A helical minibinder for a Sphingomonas Rap1a domain protein

The target was a protein from Sphingomonas that contains a Rap1a immunity protein domain. Its binding site was a largely helical surface bordered by loops, and the binder was an 86-residue miniprotein. All structures and effects on binding described here were computed, and none was measured in a laboratory.

Target sequence: MILSMMLALATPSKAPVVVSSLTTTMLVEQCRGKDNDATANFCTGYILGAFDTLSVSRQICPSPGRASNIEVVAVTRKYLRKNAGKKDVAPSFLVRDALRAAFPCKRR

Starting binder: DEEITEEEFAEFFNFFLAFIVKFPERYEKLLEKLSLNNLKYQKMYVEGEYELVSQNEKLTEEQRERILKALERILKKTDELIAEKS

Structure prediction before any mutation:
Amino acid sequence: MILSMMLALATPSKAPVVVSSLTTTMLVEQCRGKDNDATANFCTGYILGAFDTLSVSRQICPSPGRASNIEVVAVTRKYLRKNAGKKDVAPSFLVRDALRAAFPCKRR
Amino acid sequence: DEEITEEEFAEFFNFFLAFIVKFPERYEKLLEKLSLNNLKYQKMYVEGEYELVSQNEKLTEEQRERILKALERILKKTDELIAEKS
Repeated sequence: MILSMMLALATPSKAPVVVSSLTTTMLVEQCRGKDNDATANFCTGYILGAFDTLSVSRQICPSPGRASNIEVVAVTRKYLRKNAGKKDVAPSFLVRDALRAAFPCKRR
Repeated sequence: DEEITEEEFAEFFNFFLAFIVKFPERYEKLLEKLSLNNLKYQKMYVEGEYELVSQNEKLTEEQRERILKALERILKKTDELIAEKS
């Protein structure tokens, strides 16, 4: 289980929330381009870093055959383009929403 | 669910930098499993975050120093792994 992870974070409410420097407007702009363009840059690094972080935290459940770098980047770029107007939503949450939709943890 | 609620996870995932700052060892173990190609993605991300955090005037000096120190640690590890796999 991840109980030990929660215990390592026993003081989250005591410290001020650290506000991200990255805005949704910035991420959408950084991620403009062809959906299947997985060239290494800030955009693709952000997306793949978020994917890896969510996967190890079991917030998404990718299957081995469906989670290539190109696929992960493409689904996320598409989602960001379609949701670019949600400027008051943190960019990490938009990426999370894209990845949770693409790689849900429940089987059908 | 039984370990972390969605609200608790959202608090820690307000930007995934929170995982780098609070769980640097976990992030390093993640990096150790990455191919050379995927390490290059993470290098690009970490360098970009370093720039954004360095220029964010809304952070206190203590917050900035803590975050930059974590990013420096991760960047050093990333570079070490890239050198090993090159």

At the center of the site, target Gly45, Gly49 and Ala50 lay among the larger Phe42, Tyr46, Thr53 and Leu54. Target loops bearing Val18 to Leu22 and Ala38 to Asn41 bordered this stretch, as did a helix bearing Ser92. Each mutant was compared with the working design, meaning the best sequence up to that point, initially the starting binder.

The first mutant combined Ala10→Tyr, Arg26→Tyr and Tyr45→Ile, and its predicted affinity was far lower. In binder helix 4, Tyr45 had rested against target Phe42, Gly45 and Tyr46, whereas the other two residues had made little or no contact. The mutant could not be placed reliably. Lost aromatic packing was a plausible cause, although that replacement was not tested alone.

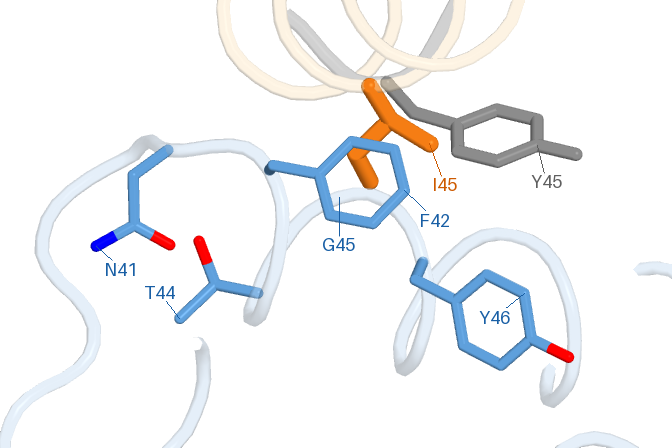
Tyr45→Ile overlaid on the earlier pose near target Phe42, Gly45 and Tyr46, with the old side chain gray, the new one orange and target residues blue. Each close-up shows one of several predicted models, with close polar atoms joined by dashes; the text counts only contacts that most of the models share.

Asn14→Met with Met44→Gln came out far behind in the prediction. The binder's loop residue Asn14 had formed a backbone hydrogen bond with target Ser92, and Met44 in helix 4 had lain against target Ala40 and Asn41. No dependable pose emerged, and either replacement could have been responsible.

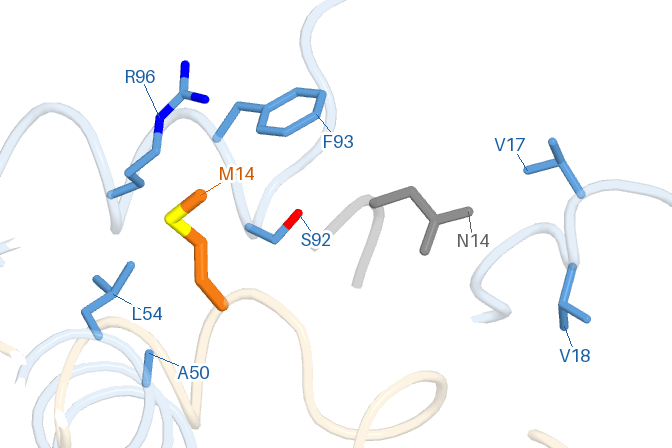
Asn14→Met overlaid on the earlier pose near target Ser92, Phe93 and Arg96.

Phe13→His was predicted to be strongly deleterious. From the loop after binder helix 1, Phe13 had contacted target Ala50, Thr53, Leu54 and Ser92, with a backbone hydrogen bond to the serine. The mutant's placement was uncertain, but a polar imidazole probably suited this partly nonpolar patch less well than a phenyl ring.

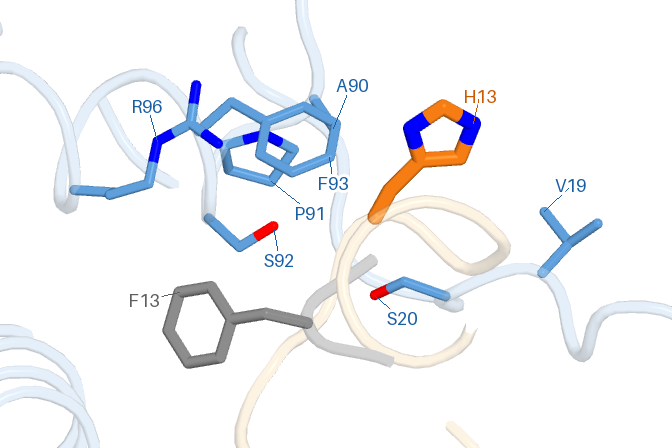
Phe13→His overlaid on the earlier pose near target Ala90, Ser92 and Phe93.

Glu11→Val, in helix 1, was computed to be highly unfavorable. The glutamate had only grazed target Ser13, so its contacts did not explain why the mutant lacked a well-defined pose.

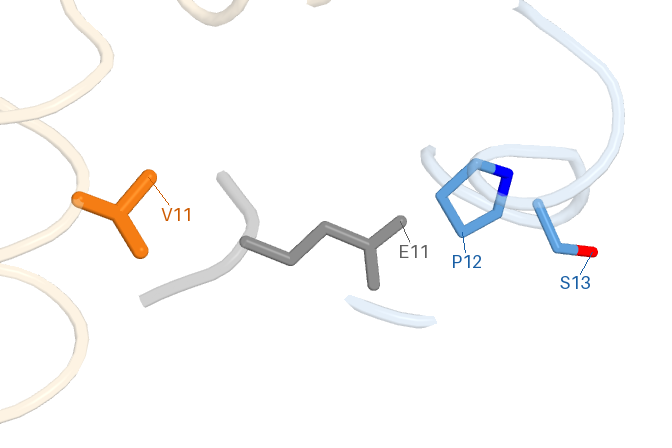
Glu11→Val overlaid on the earlier pose near target Pro12 and Ser13.

Pairing Ile4→Asn with Phe12→Leu lowered predicted affinity sharply. Neither Ile4, in the binder's N-terminal loop, nor Phe12, in helix 1, had touched the target consistently. The mutant had no reliable pose, for reasons the contacts did not reveal.

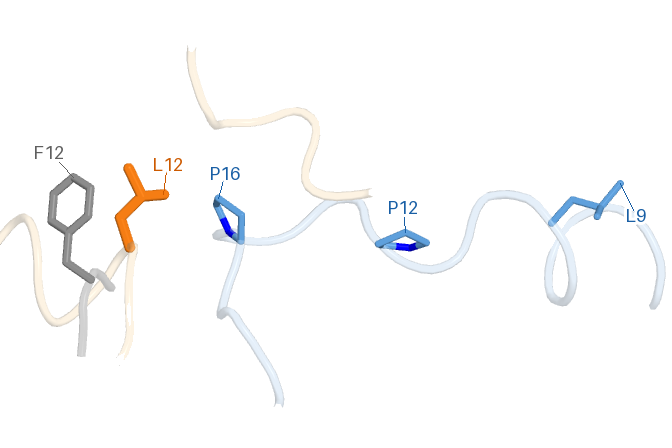
Phe12→Leu with target Leu9, Pro12 and Pro16.

Glu3→Phe, in the N-terminal loop, fell far behind in the prediction. Neither side chain held a lasting contact, yet the binder shifted. Its Phe9 left target Gln59, Phe13 left target Leu54, and Asn14 lost the bond to target Ser92, suggesting an indirect effect. The starting binder remained the working design.

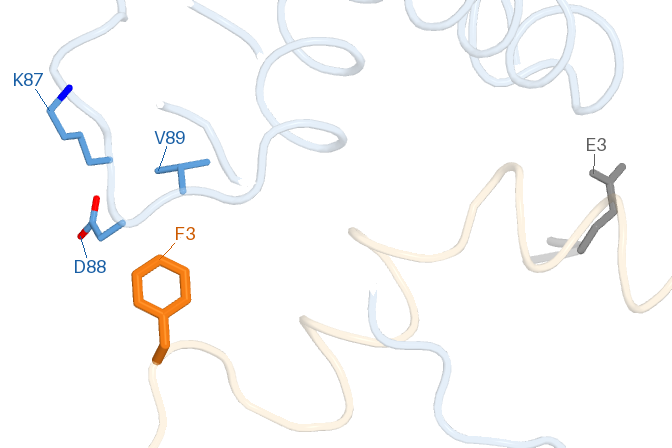
Glu3→Phe with target Lys87, Asp88 and Val89, the old binder overlaid on the new pose.

Tyr41→Ala with Met44→Ile, both in helix 4, gave a higher predicted affinity. Tyr41 had hydrogen-bonded to the backbone of target Ala38 and spread across Ala38, Ala40, Thr44, Gly45 and Leu48, of which alanine retained only Ala40. Ile44 kept the contacts with target Ala40 and Asn41 and added Phe42. As the pose shifted, binder Glu49 bonded to target Ser20, while binder Phe9 and Phe13 lost some packing. Less bulk may have let the helix settle more comfortably, though the two replacements were not separated. Both entered the working design.

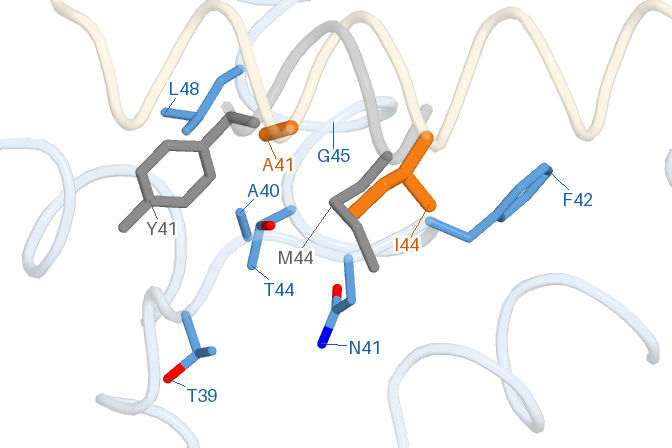
Tyr41→Ala and Met44→Ile with target Ala40, Asn41, Phe42 and Thr44.

The combination of Glu2→Phe, Phe16→Asn and Lys40→Arg was predicted to be beneficial. In binder helix 2, Asn16 stayed against target Gly49 and added hydrogen bonds to the backbone of target Tyr46 and Ala50. Glycine leaves nearby main chain accessible, which may suit a polar neighbor. Binder Phe2 had no stable contact, and Arg40, like the lysine, merely brushed target Ala40. Elsewhere, binder Asn14 and Leu30 reached target Tyr46 and Val56, respectively, and binder Asn37 bonded to the backbone of target Ala38, while the bond from binder Glu49 disappeared. All three replacements were carried forward, their individual contributions unresolved.

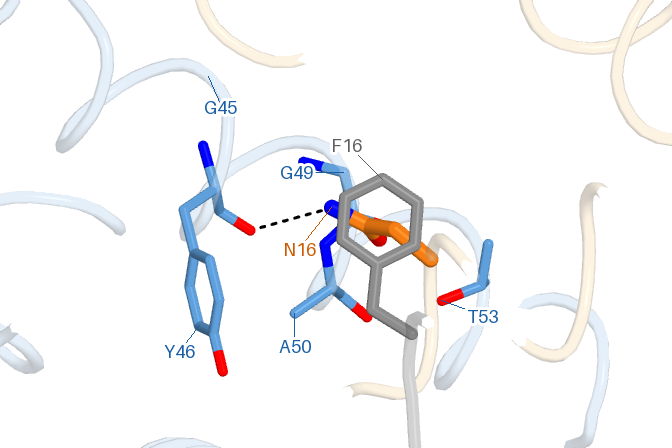
Phe16→Asn with target Tyr46, Gly49 and Ala50.

A mutant bearing Phe12→Glu, Asn14→Asp and Gln42→Glu was computed to be very unfavorable. Binder Phe12 had by now paired its backbone with that of target Ser20, Asn14 had leaned on target Tyr46, and Gln42 in helix 4 had bonded to the backbone of target Gly45. No trustworthy pose remained. Glutamate cannot ordinarily donate a hydrogen bond as glutamine does, but the added negative charge could equally have mattered.

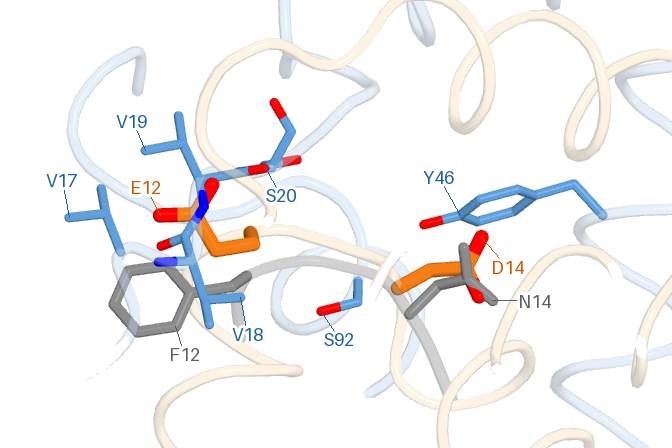
Phe12→Glu and Asn14→Asp overlaid on the earlier pose near target Val19, Ser20 and Tyr46.

Phe13→His, made on the current working design, came out ahead in the prediction and was retained. Phe13 had moved from its original patch to target Val18, and histidine kept that contact while adding target Ala90 and Phe93. Binder Phe15 gained packing with target Gln59 and a backbone hydrogen bond to target Ser92, and binder Ile4 gained a backbone bond to target Gln59, although binder Asn14 drew away from target Tyr46. The changed surroundings probably explained why the same replacement had opposite predicted effects.

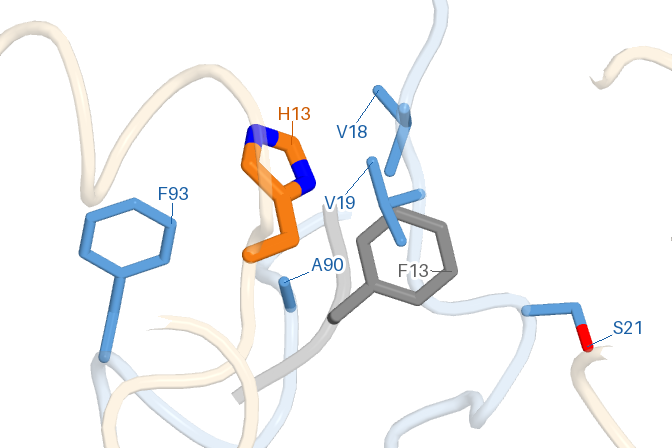
Phe13→His with target Val18, Ala90 and Phe93.

With Arg26→Tyr and Ala41→Gln, predicted affinity was much lower. Position 26, in binder helix 3, touched target Val56 with either side chain. Gln41 added hydrogen bonds to the backbone of target Ala38 and Asn41 and reached Thr44, but binder Asn37 lost its own bond to Ala38, and binder Leu30 left target Asp52. A larger residue at 41 may have made contacts at its neighbors' expense, though the tyrosine could not be excluded as the cause.

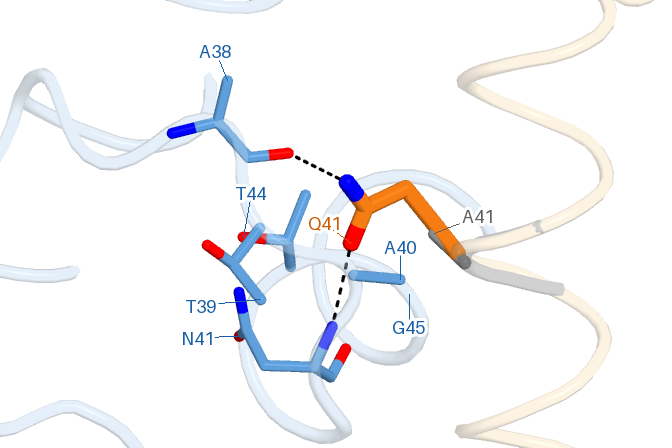
Ala41→Gln with target Ala38, Ala40, Asn41 and Thr44.

Asn16→Glu was computed to be favorable and joined the working design. Glutamate gave up the hydrogen bonds to target Tyr46 and Ala50 and lay against target Gly49 and Thr53, while binder Leu30 lost target Val56. The longer side chain may have fitted this shallow surface better, but the contacts offered no clear explanation.

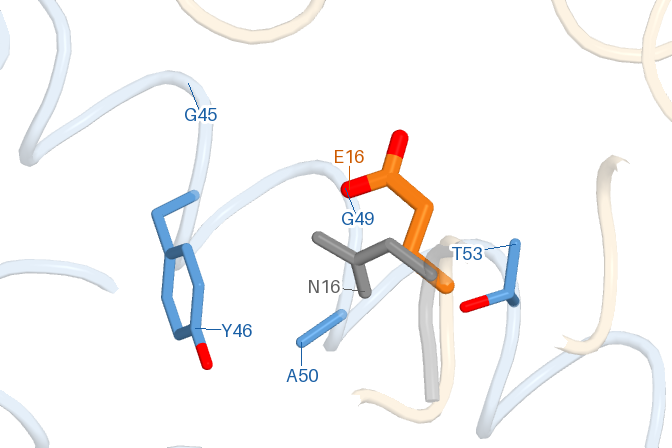
Asn16→Glu with target Tyr46, Gly49, Ala50 and Thr53.

Phe15→Ser together with Asn56→Val was predicted to be severely deleterious. In binder helix 2, Phe15 had covered target Thr53, Leu54, Ser57 and Gln59, and the binder's loop residue Asn56 had bonded to the backbone of target Val19. The mutant could not be positioned with confidence. Serine is too small to replace the ring, and a valine side chain cannot hydrogen-bond, so either loss could have contributed.

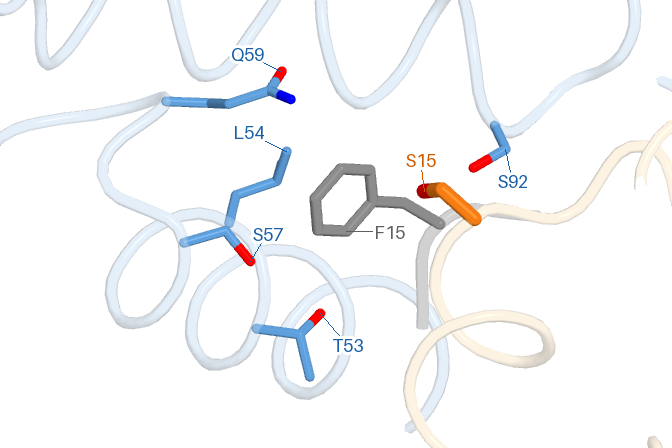
Phe15→Ser overlaid on the earlier pose near target Thr53, Leu54, Ser57 and Gln59.

Combining Phe2→Val, Asn14→Gln and Phe19→Leu put the mutant far behind in the prediction. Binder Phe2 had come to rest on target Val56, with a backbone bond to Ser57, and valine scarcely reached either. Leu19, in helix 2, kept target Thr53 but lost Val56. Gln14 gained packing and a hydrogen bond with target Tyr46, yet the backbone pairing of binder Glu11 and Phe12 with target Val19 and Ser20 broke. The losses apparently outweighed the gains here and elsewhere.

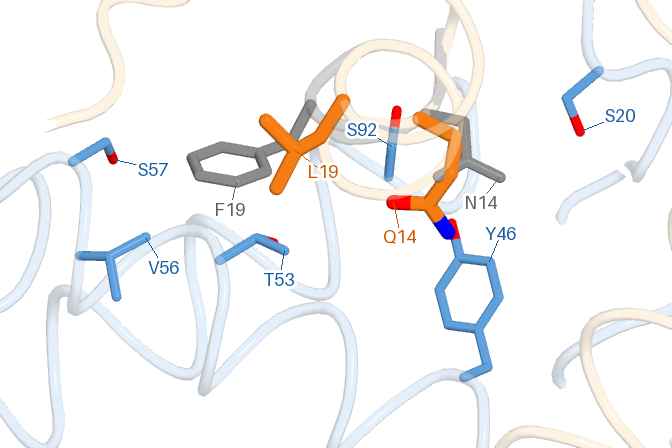
Asn14→Gln and Phe19→Leu with target Tyr46, Thr53 and Val56.

Ile4→Leu lowered predicted affinity. The backbone bond from position 4 to target Gln59 vanished, binder Phe2 released target Val56 and Ser57, and binder Phe9 left target Ser92. Because these side chains are isomers, the branching of isoleucine may have helped to position the N-terminal loop.

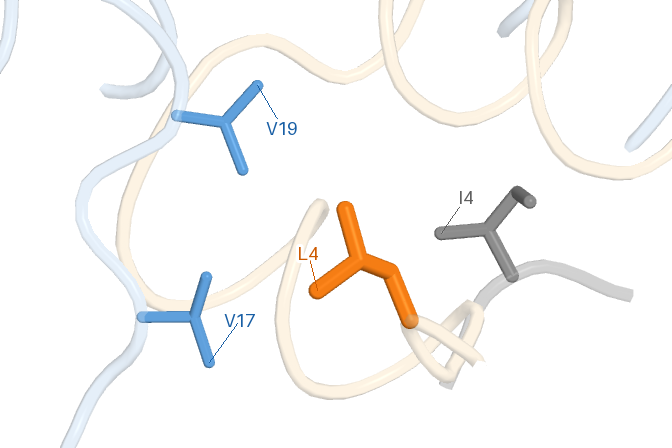
Ile4→Leu with target Val17 and Val19, the old binder overlaid on the new pose.

Glu6→Met with Lys58→Tyr was computed to be strongly unfavorable. Glu6, in binder helix 1, had formed a salt bridge with target Arg96, whereas Lys58, in a binder loop, had only skimmed target Val17. Neither new residue engaged the target steadily, and the pose shifted, breaking the backbone bonds from binder Phe2 and Ile4. Loss of the charge pair was the likelier cause, though it was not isolated.

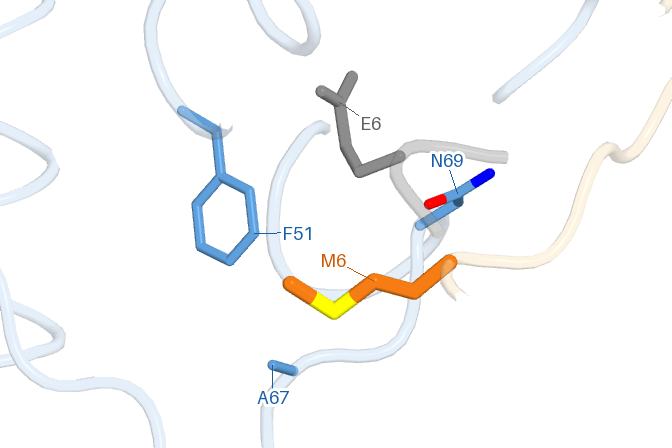
Glu6→Met with target Phe51, Ala67 and Asn69, the old binder overlaid on the new pose.

Phe12→Arg came out behind in the prediction. Phenylalanine had lain against target Val19 while pairing backbones with Ser20, and arginine did neither. Nearby, binder His13 lost target Phe93 and binder Phe15 lost its bond to target Ser92. The ring's nonpolar contact may have steadied this whole segment.

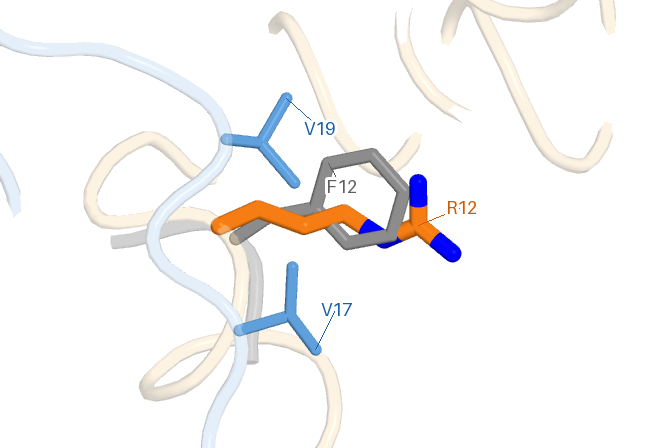
Phe12→Arg with target Val17 and Val19.

His13→Gln was predicted to be essentially neutral, and histidine was kept. Glutamine met the same target residues, Val18, Ala90 and Phe93, suggesting that this loop position no longer needed a ring.

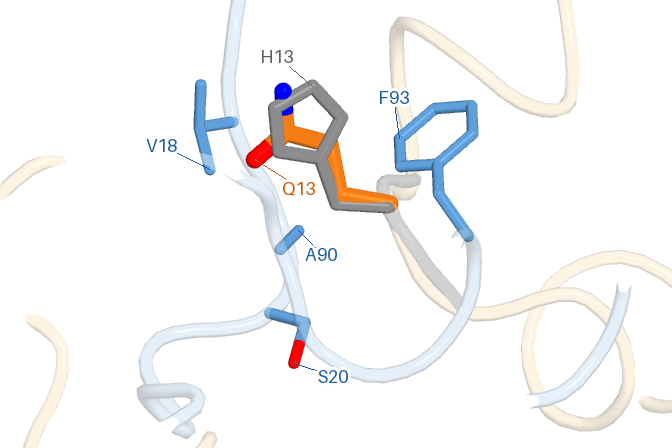
His13→Gln with target Val18, Ala90 and Phe93.

The best design overall carried Glu2→Phe, Phe13→His, Phe16→Glu, Lys40→Arg, Tyr41→Ala and Met44→Ile. It came out far ahead of the starting binder in the prediction, with a confidently modelled interface.

Final binder: DFEITEEEFAEFHNFELAFIVKFPERYEKLLEKLSLNNLRAQKIYVEGEYELVSQNEKLTEEQRERILKALERILKKTDELIAEKS

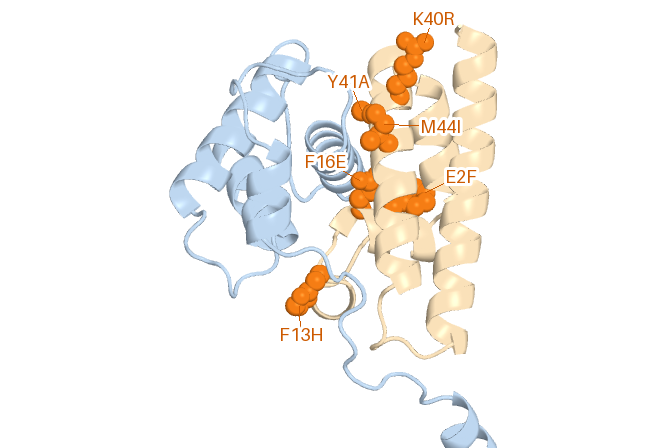
The whole final complex, with the target pale blue, the binder pale orange and side chains that differ from the start as orange spheres.

For this target, the predictions favored aromatic packing around a shallow center. Binder Phe15 covered target Thr53 and Leu54, Phe2 and Phe19 met target Val56, Tyr45 met target Phe42 and Tyr46, and Phe12 met target Val19. They also favored small Ala41 paired with branched Ile44, glutamate over asparagine at binder position 16, isoleucine at 4 and, in the final pose, histidine or glutamine at 13. Polar support came from binder Glu6 opposite target Arg96, from the binder's amides at 37, 42 and 56, and from backbone pairing with target Val19 and Ser20. Several of these preferences rested on grouped replacements. Within that limit, the predictions argued against shrinking the aromatic anchors, restoring bulk at 41, removing the salt bridge, or accepting a new hydrogen bond at the cost of the surrounding fit.